Side-chain swaps in an antibody against a mismatch repair glycosylase

The antibody Fv followed here covered a patch of helix and neighbouring loops on the G:T/U-mismatch repair DNA glycosylase from Mucilaginibacter, a surface where aromatic rings lie among acidic side chains. Nothing was tested at the bench: all structures and effects on binding were computed.

Target sequence: MNPIHTPRPTIEWKAQLDDGSDFYTEEAIAESDKLIDNYLSALQVATNEYAMWKAIETAVKAFDQLNMDHDYFIETTEREDLAAYIQKAAEAAGLFYDGDVTEEWREEW

Starting antibody: VH: QVQLKESGPGLVAPSQSLSITCTVSGFSITKYYANWVRQPPEKGLEWLGMIKRGGTKEYNSALKSRLSITKDNSKSQVFLKMNSLQTDDTARYYCAMWTFLMEGNYWGQGTLVTVSA VL: NIMMTQSPSSLAVSAGEKVTMSCKSSQSLRLSNINNSPLAWYQQKPGQSPKLLIYWASIRYSGVPDRFTGSGSGTDFTLTINSVQTEDLAVYYCHQWYSGSTFGGGTKLEIK

Numbering runs sequentially along each chain. Antibody residues are marked VH or VL, and unmarked residues belong to the target. At the start, the third VH loop lay against Tyr50, Trp53 and Trp105, the other VH loops faced Glu104 and Glu107, and VL covered the region around Glu49.

Round 1 made the swap S32N in the first VL loop, where serine only grazed Gly94 and Phe96. Carrying S32N, the modelled complex appeared more stable than the starting one, and this variant became the running best. The asparagine hydrogen-bonded to Glu49 and the Phe96 backbone and rested against Gly94 and Leu95, although VL Ile34 lost touch with Asn48. The longer amide probably reached partners that serine could not.

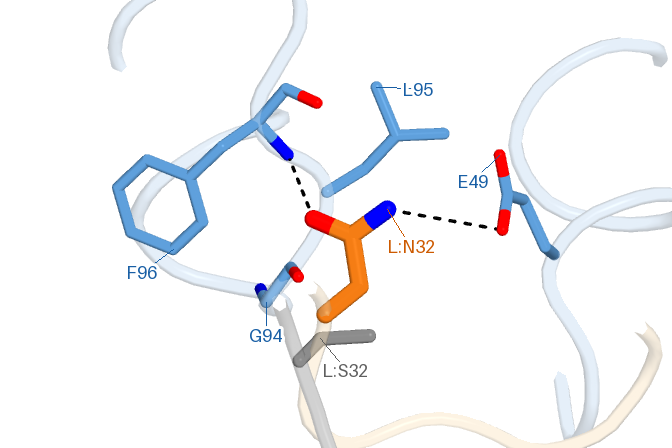
VL S32N is shown with the old side chain gray, the new one orange, and target Glu49, Gly94, Leu95 and Phe96 blue. Here and below, any dashes link polar atoms that lie close in one sampled model; the discussion ignores those that don't recur across predictions.

Round 2 tried VL Y55F, removing the hydroxyl from a framework tyrosine that leaned on Tyr50. Predicted binding remained comparable, and the tyrosine stayed. Phenylalanine met Tyr50 too, suggesting that the hydroxyl contributed little.

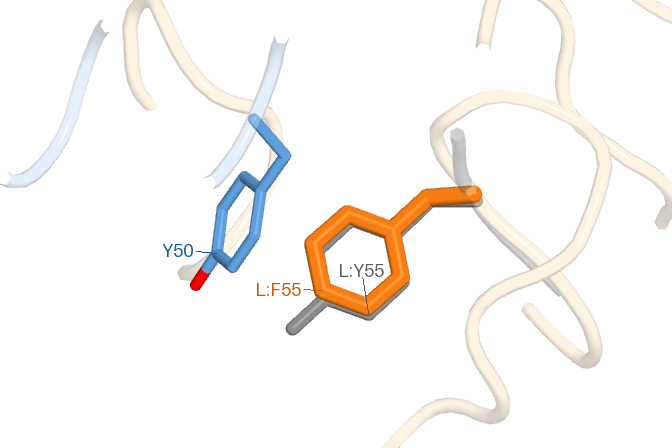
VL Y55F is shown beside target Tyr50.

Round 3 tested R53K in the second VH loop. The arginine lay against Glu104, hydrogen-bonded to its backbone and formed a salt bridge with Glu107. The variant was expected to bind about as well as the running best and was not kept. Lysine preserved the backbone bond and moved the salt bridge to Glu104, so either cation seemed to suit this acidic loop.

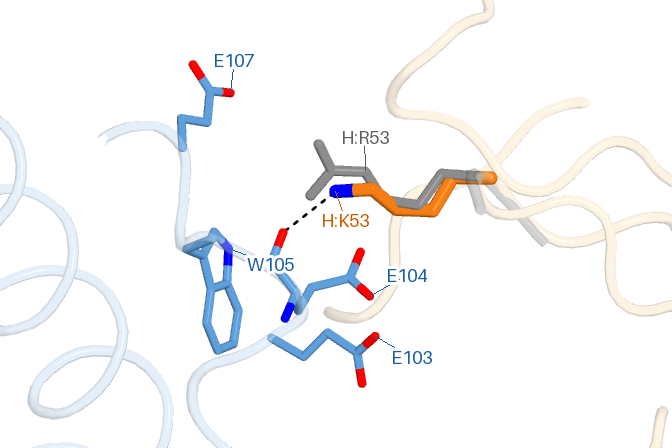
VH R53K is shown with target Glu103, Glu104, Trp105 and Glu107.

Round 4 combined L31N+I34L in the first VL loop. VL Leu31 had no lasting contact, while VL Ile34 touched Glu49 and Met52. Carrying both swaps, the binder was predicted to attach more firmly, and both went forward. VL Leu34 held the earlier contacts and added Gly94 and Leu95, while VL Asn31 just brushed Phe96. Leucine, which branches farther from the backbone, may have fitted this surface better, but neither swap was tested alone.

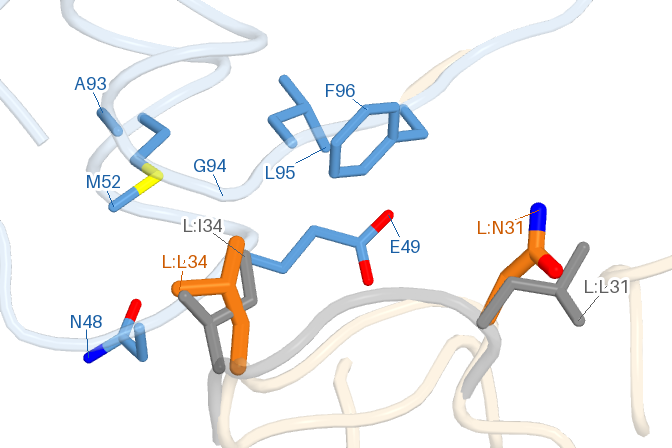
VL L31N+I34L is shown with target Glu49, Met52, Gly94, Leu95 and Phe96.

Round 5 paired VH F100V+VL L34N. The phenylalanine, in the third VH loop, sat among Trp53, Tyr97, Glu104 and Trp105, and the leucine spanned Glu49, Met52, Gly94 and Leu95. Interaction was computed to be strongly disfavoured, and the pair was dropped. No reliable arrangement of the complex emerged. Both swaps removed hydrophobic surface, a plausible cause, though their shares could not be separated.

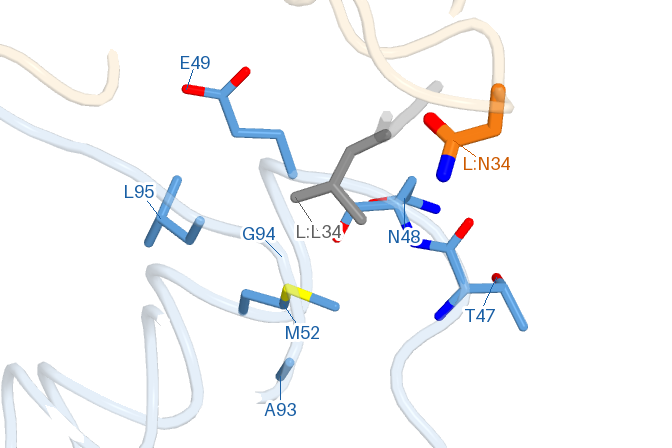
VL L34N is laid onto the earlier design's pose near target Glu49, Met52, Gly94 and Leu95.

Round 6 introduced I59W in the second VL loop, where isoleucine touched Tyr50. Predicted affinity moved downward, so isoleucine remained. Tryptophan reached Asn48 as well as Tyr50, but VL Asn36 lost its hydrogen bond to Asn48 and VL Trp56 came away from Trp53. The large ring seemed to gain its contact at its neighbours' expense.

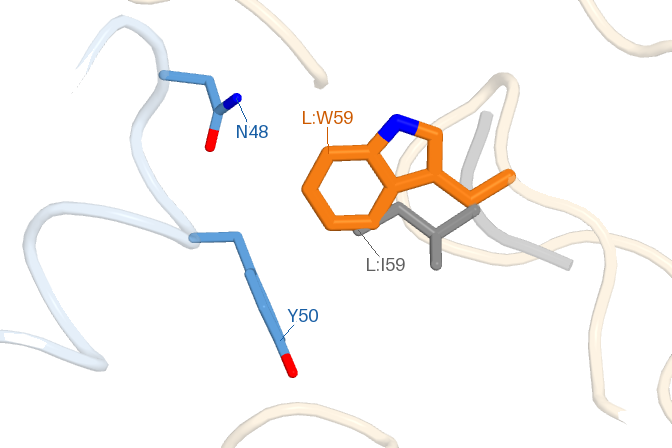
VL I59W is shown with target Asn48 and Tyr50.

Round 7 joined VH L101Y+VL L34A. VH Leu101 nestled among Tyr50, Trp53 and Trp105, while VL Leu34 lay across Glu49, Met52, Gly94 and Leu95. The modelled complex appeared far less stable than the running best, and neither swap was retained. The new contacts were uncertain. Tyrosine might have crowded the target's rings, and alanine might have left a gap.

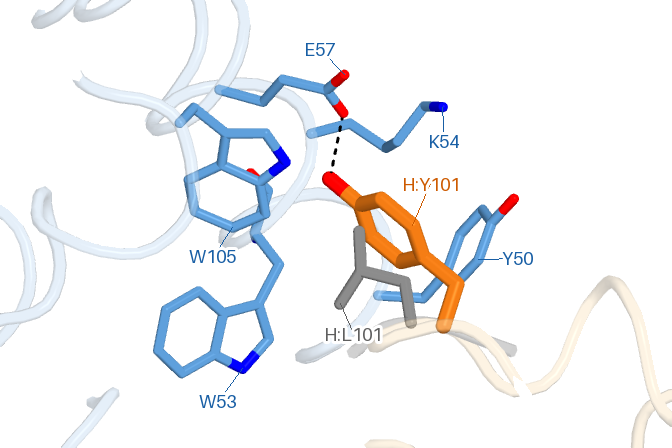
VH L101Y is shown with target Tyr50, Trp53 and Trp105.

Round 8 made VH F100N alone, replacing the ring that met Trp53, Tyr97, Glu104 and Trp105. Predicted binding deteriorated sharply, and phenylalanine stayed. The antibody could not be placed with confidence. A small polar amide was presumably a poor substitute for a broad ring among aromatic neighbours, a reading also consistent with round 5.

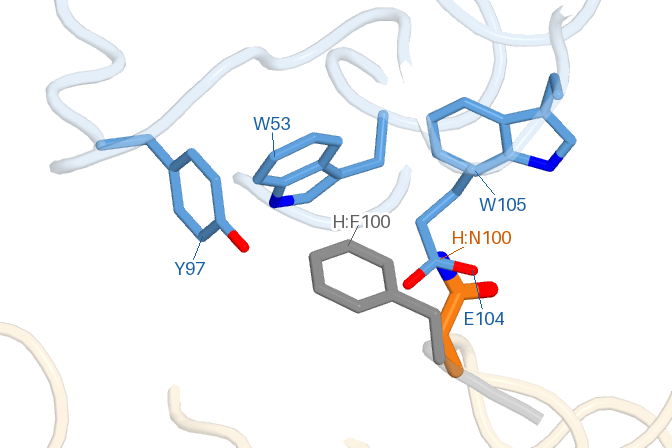
VH F100N is shown with target Trp53, Tyr97, Glu104 and Trp105.

Round 9 tried E103H in the third VH loop. The glutamate touched and hydrogen-bonded to Tyr50 and formed a salt bridge with Lys54, while lying near the like charge of Glu57. The variant was expected to bind far less avidly than the running best and was set aside. Its binding geometry was unresolved, but losing the pairing with Lys54, and perhaps the bond to Tyr50, probably outweighed any relief from repulsion.

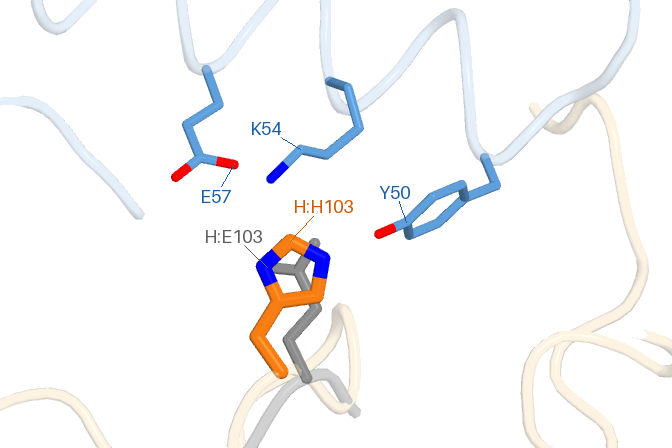
VH E103H is laid onto the earlier design's pose beside target Tyr50, Lys54 and Glu57.

Round 10 combined VH L101W+VL N32T. The leucine contacted Tyr50, Trp53 and Trp105, and the asparagine at this stage rested on Gly94. The binder was predicted to attach much less firmly, and the pair was discarded. There was no dependable structure to inspect. Tryptophan may have been too bulky for the leucine's place, though threonine could also have contributed.

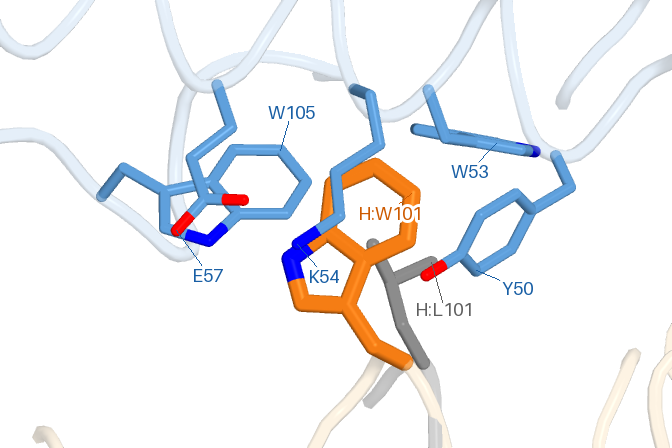
VH L101W is shown with target Tyr50, Trp53 and Trp105.

Round 11 tested VH L101F by itself, again changing the leucine between Tyr50, Trp53 and Trp105. Interaction was computed to be heavily disfavoured, and leucine was kept. The placement was again uncertain, but this time no second swap shared the blame. Since phenylalanine is also hydrophobic, size or shape was the likelier problem, as it may have been for tyrosine and tryptophan.

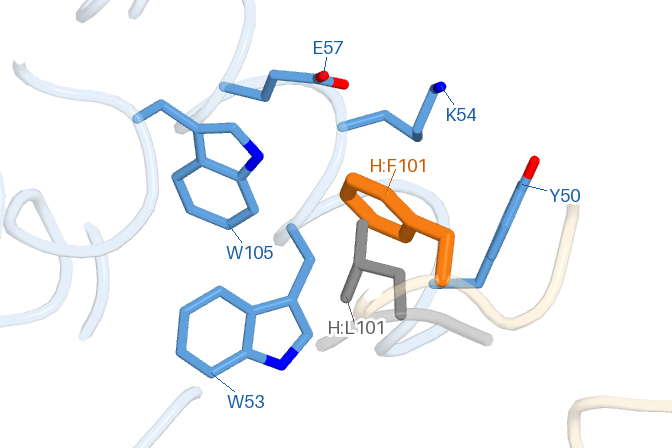
VH L101F is shown with target Tyr50, Trp53 and Trp105.

Round 12 made VL L34Y, at the leucine touching Glu49, Met52, Gly94 and Leu95. Predicted affinity fell, leaving the running best unchanged. Tyrosine kept Met52 and Gly94, reached Thr47 and Asn48, and hydrogen-bonded to the Ala93 backbone. However, it gave up Glu49 and Leu95, and the backbone hydrogen bond between VL Asn35 and Glu49 disappeared. Accommodating the ring probably shifted the loop.

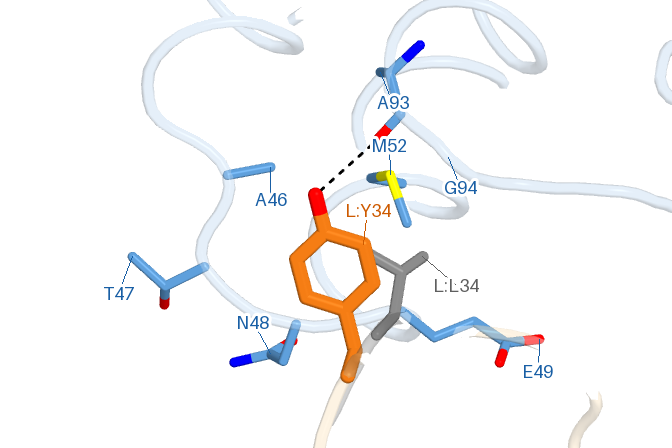
VL L34Y is shown with target Thr47, Asn48, Glu49, Met52, Ala93 and Gly94.

Round 13 tried VH L101V, shortening the side chain that met Tyr50, Trp53 and Trp105. The modelled complex appeared much less stable than the running best, and the swap was dropped. Valine still touched the tryptophans but missed Tyr50, and VL Asn36 lost its hydrogen bond to Asn48. With both smaller and larger residues faring badly, the site seemed to require leucine's particular reach and shape.

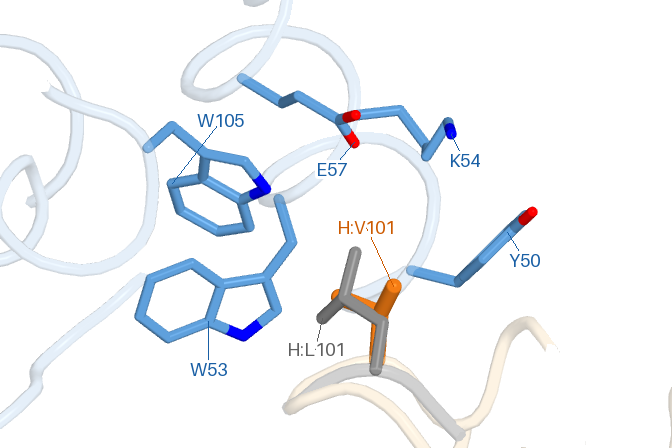
VH L101V is shown with target Tyr50, Trp53 and Trp105.

Round 14 introduced P38R in the first VL loop, where proline made no consistent contact with the target. Predicted binding improved, and the variant became the running best. Arginine formed a salt bridge with Glu49. Its long, positive side chain probably helped by engaging that acid without sacrificing an existing contact, although removing proline may also have relaxed the loop.

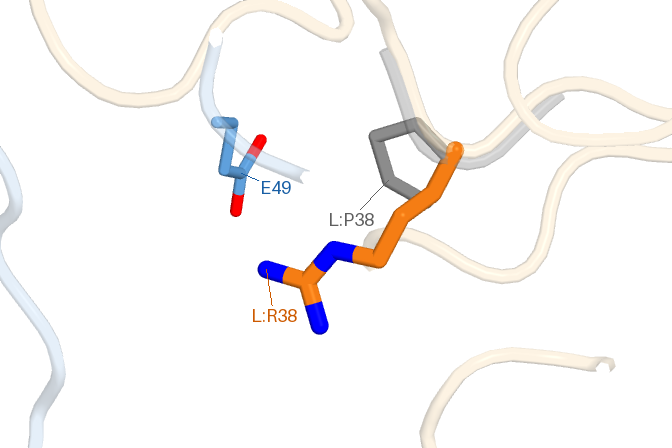
VL P38R is shown beside target Glu49.

Round 15 made VL I59L, at the isoleucine resting on Tyr50. The variant was expected to bind about as well as the running best, so isoleucine stayed. Leucine made the same contact, suggesting that this position tolerated a change of branching more readily than the bulk of tryptophan.

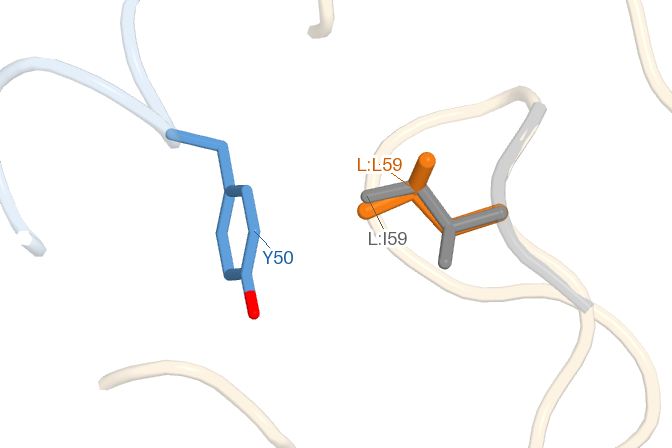
VL I59L is shown beside target Tyr50.

Round 16 paired VH Y33L+VL L34M. The tyrosine, in the first VH loop, lay against Glu104 and hydrogen-bonded to it, while the leucine covered Glu49, Met52, Gly94 and Leu95. The binder was predicted to attach less firmly, and neither swap went forward. VL Met34 retained its predecessor's partners, whereas VH Leu33 scarcely reached Glu104. That pointed toward the missing tyrosine as the cause, though no single swap confirmed it.

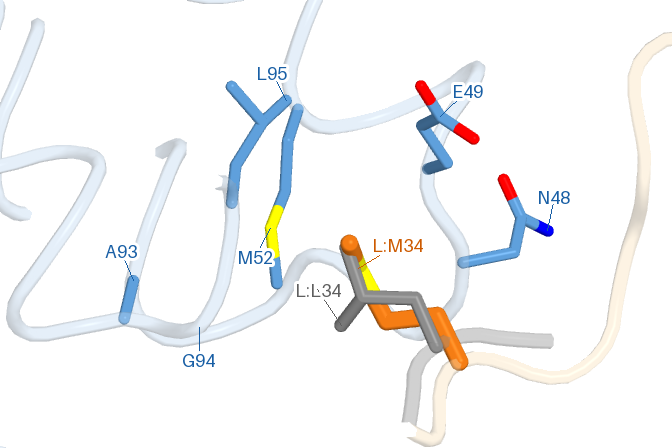
VL L34M is shown with target Glu49, Met52, Gly94 and Leu95.

Round 17 tested N35S in the first VL loop, where asparagine touched Asn48 and shared a backbone-to-backbone hydrogen bond with Glu49. Interaction was computed to be essentially unaffected, and the running best stood. Serine kept that bond, but the packing against Asn48 was lost, as was a hydrogen bond from VH Arg53 to the backbone of target Glu103. The position seemed to work mainly through its backbone, which either residue could supply.

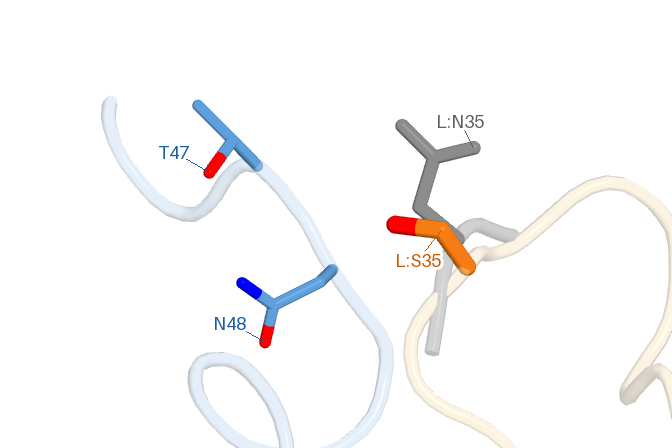
VL N35S is shown with target Thr47 and Asn48.

Round 18 combined N31E+N35S in VL. By now VL Asn31 lay against Glu49 and Phe96, hydrogen-bonding to the former and to the backbone of the latter, while VL Asn35 still met Asn48 and the Glu49 backbone. Predicted affinity moved downward, and the pair was not kept. VL Glu31 touched Glu49 without those hydrogen bonds, and VL Ser35 lost its backbone bond, only skimming Thr47 and Asn48. Because N35S alone had been neutral, placing an acid against Glu49 was the likelier cause, although the swaps may have acted together.

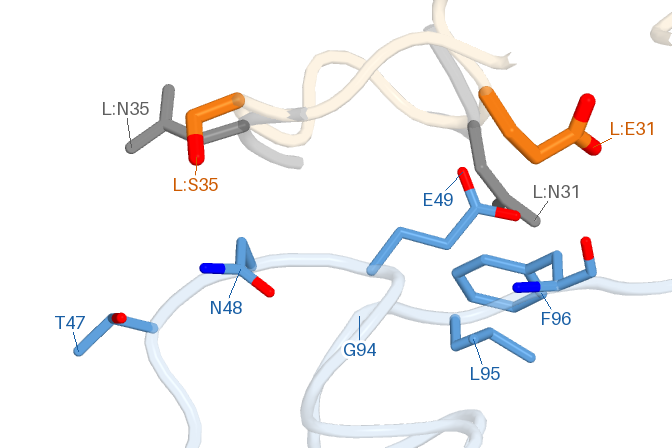
VL N31E+N35S is shown with target Thr47, Asn48, Glu49 and Phe96.

The best design overall came from round 14. It carried L31N+S32N+I34L+P38R in VL, with VH unchanged, and was predicted to bind far better than the start, through a confidently modelled interface.

Final antibody: VH: QVQLKESGPGLVAPSQSLSITCTVSGFSITKYYANWVRQPPEKGLEWLGMIKRGGTKEYNSALKSRLSITKDNSKSQVFLKMNSLQTDDTARYYCAMWTFLMEGNYWGQGTLVTVSA VL: NIMMTQSPSSLAVSAGEKVTMSCKSSQSLRNNNLNNSRLAWYQQKPGQSPKLLIYWASIRYSGVPDRFTGSGSGTDFTLTINSVQTEDLAVYYCHQWYSGSTFGGGTKLEIK

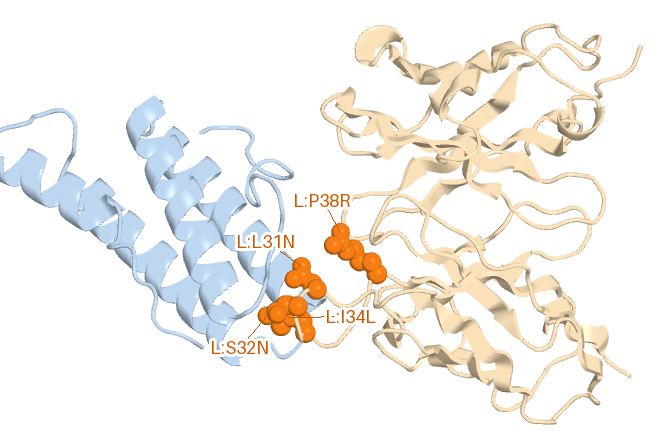
The whole final complex is shown with the target pale blue, the binder pale orange, and side chains that differ from the start as orange spheres.

Against the target's aromatic cluster, the predictions favoured a broad ring at VH Phe100 and the aliphatic shape of VH Leu101, with VH Glu103 alongside to engage Tyr50 and Lys54. The acidic loop bearing Glu104 and Glu107 suited arginine or lysine at VH 53 and probably tyrosine at VH 33. Around Glu49 and the loop from Gly94 to Phe96, the preferred combination was neutral amides at VL 31 and 32, leucine at VL 34 and arginine at VL 38. Conservative swaps were tolerated at VL 35, 55 and 59. The predictions argued against resizing VH Leu101, shrinking VH Phe100, removing the charge of VH Glu103, putting large rings at VL 34 or 59, and probably setting an acid next to Glu49.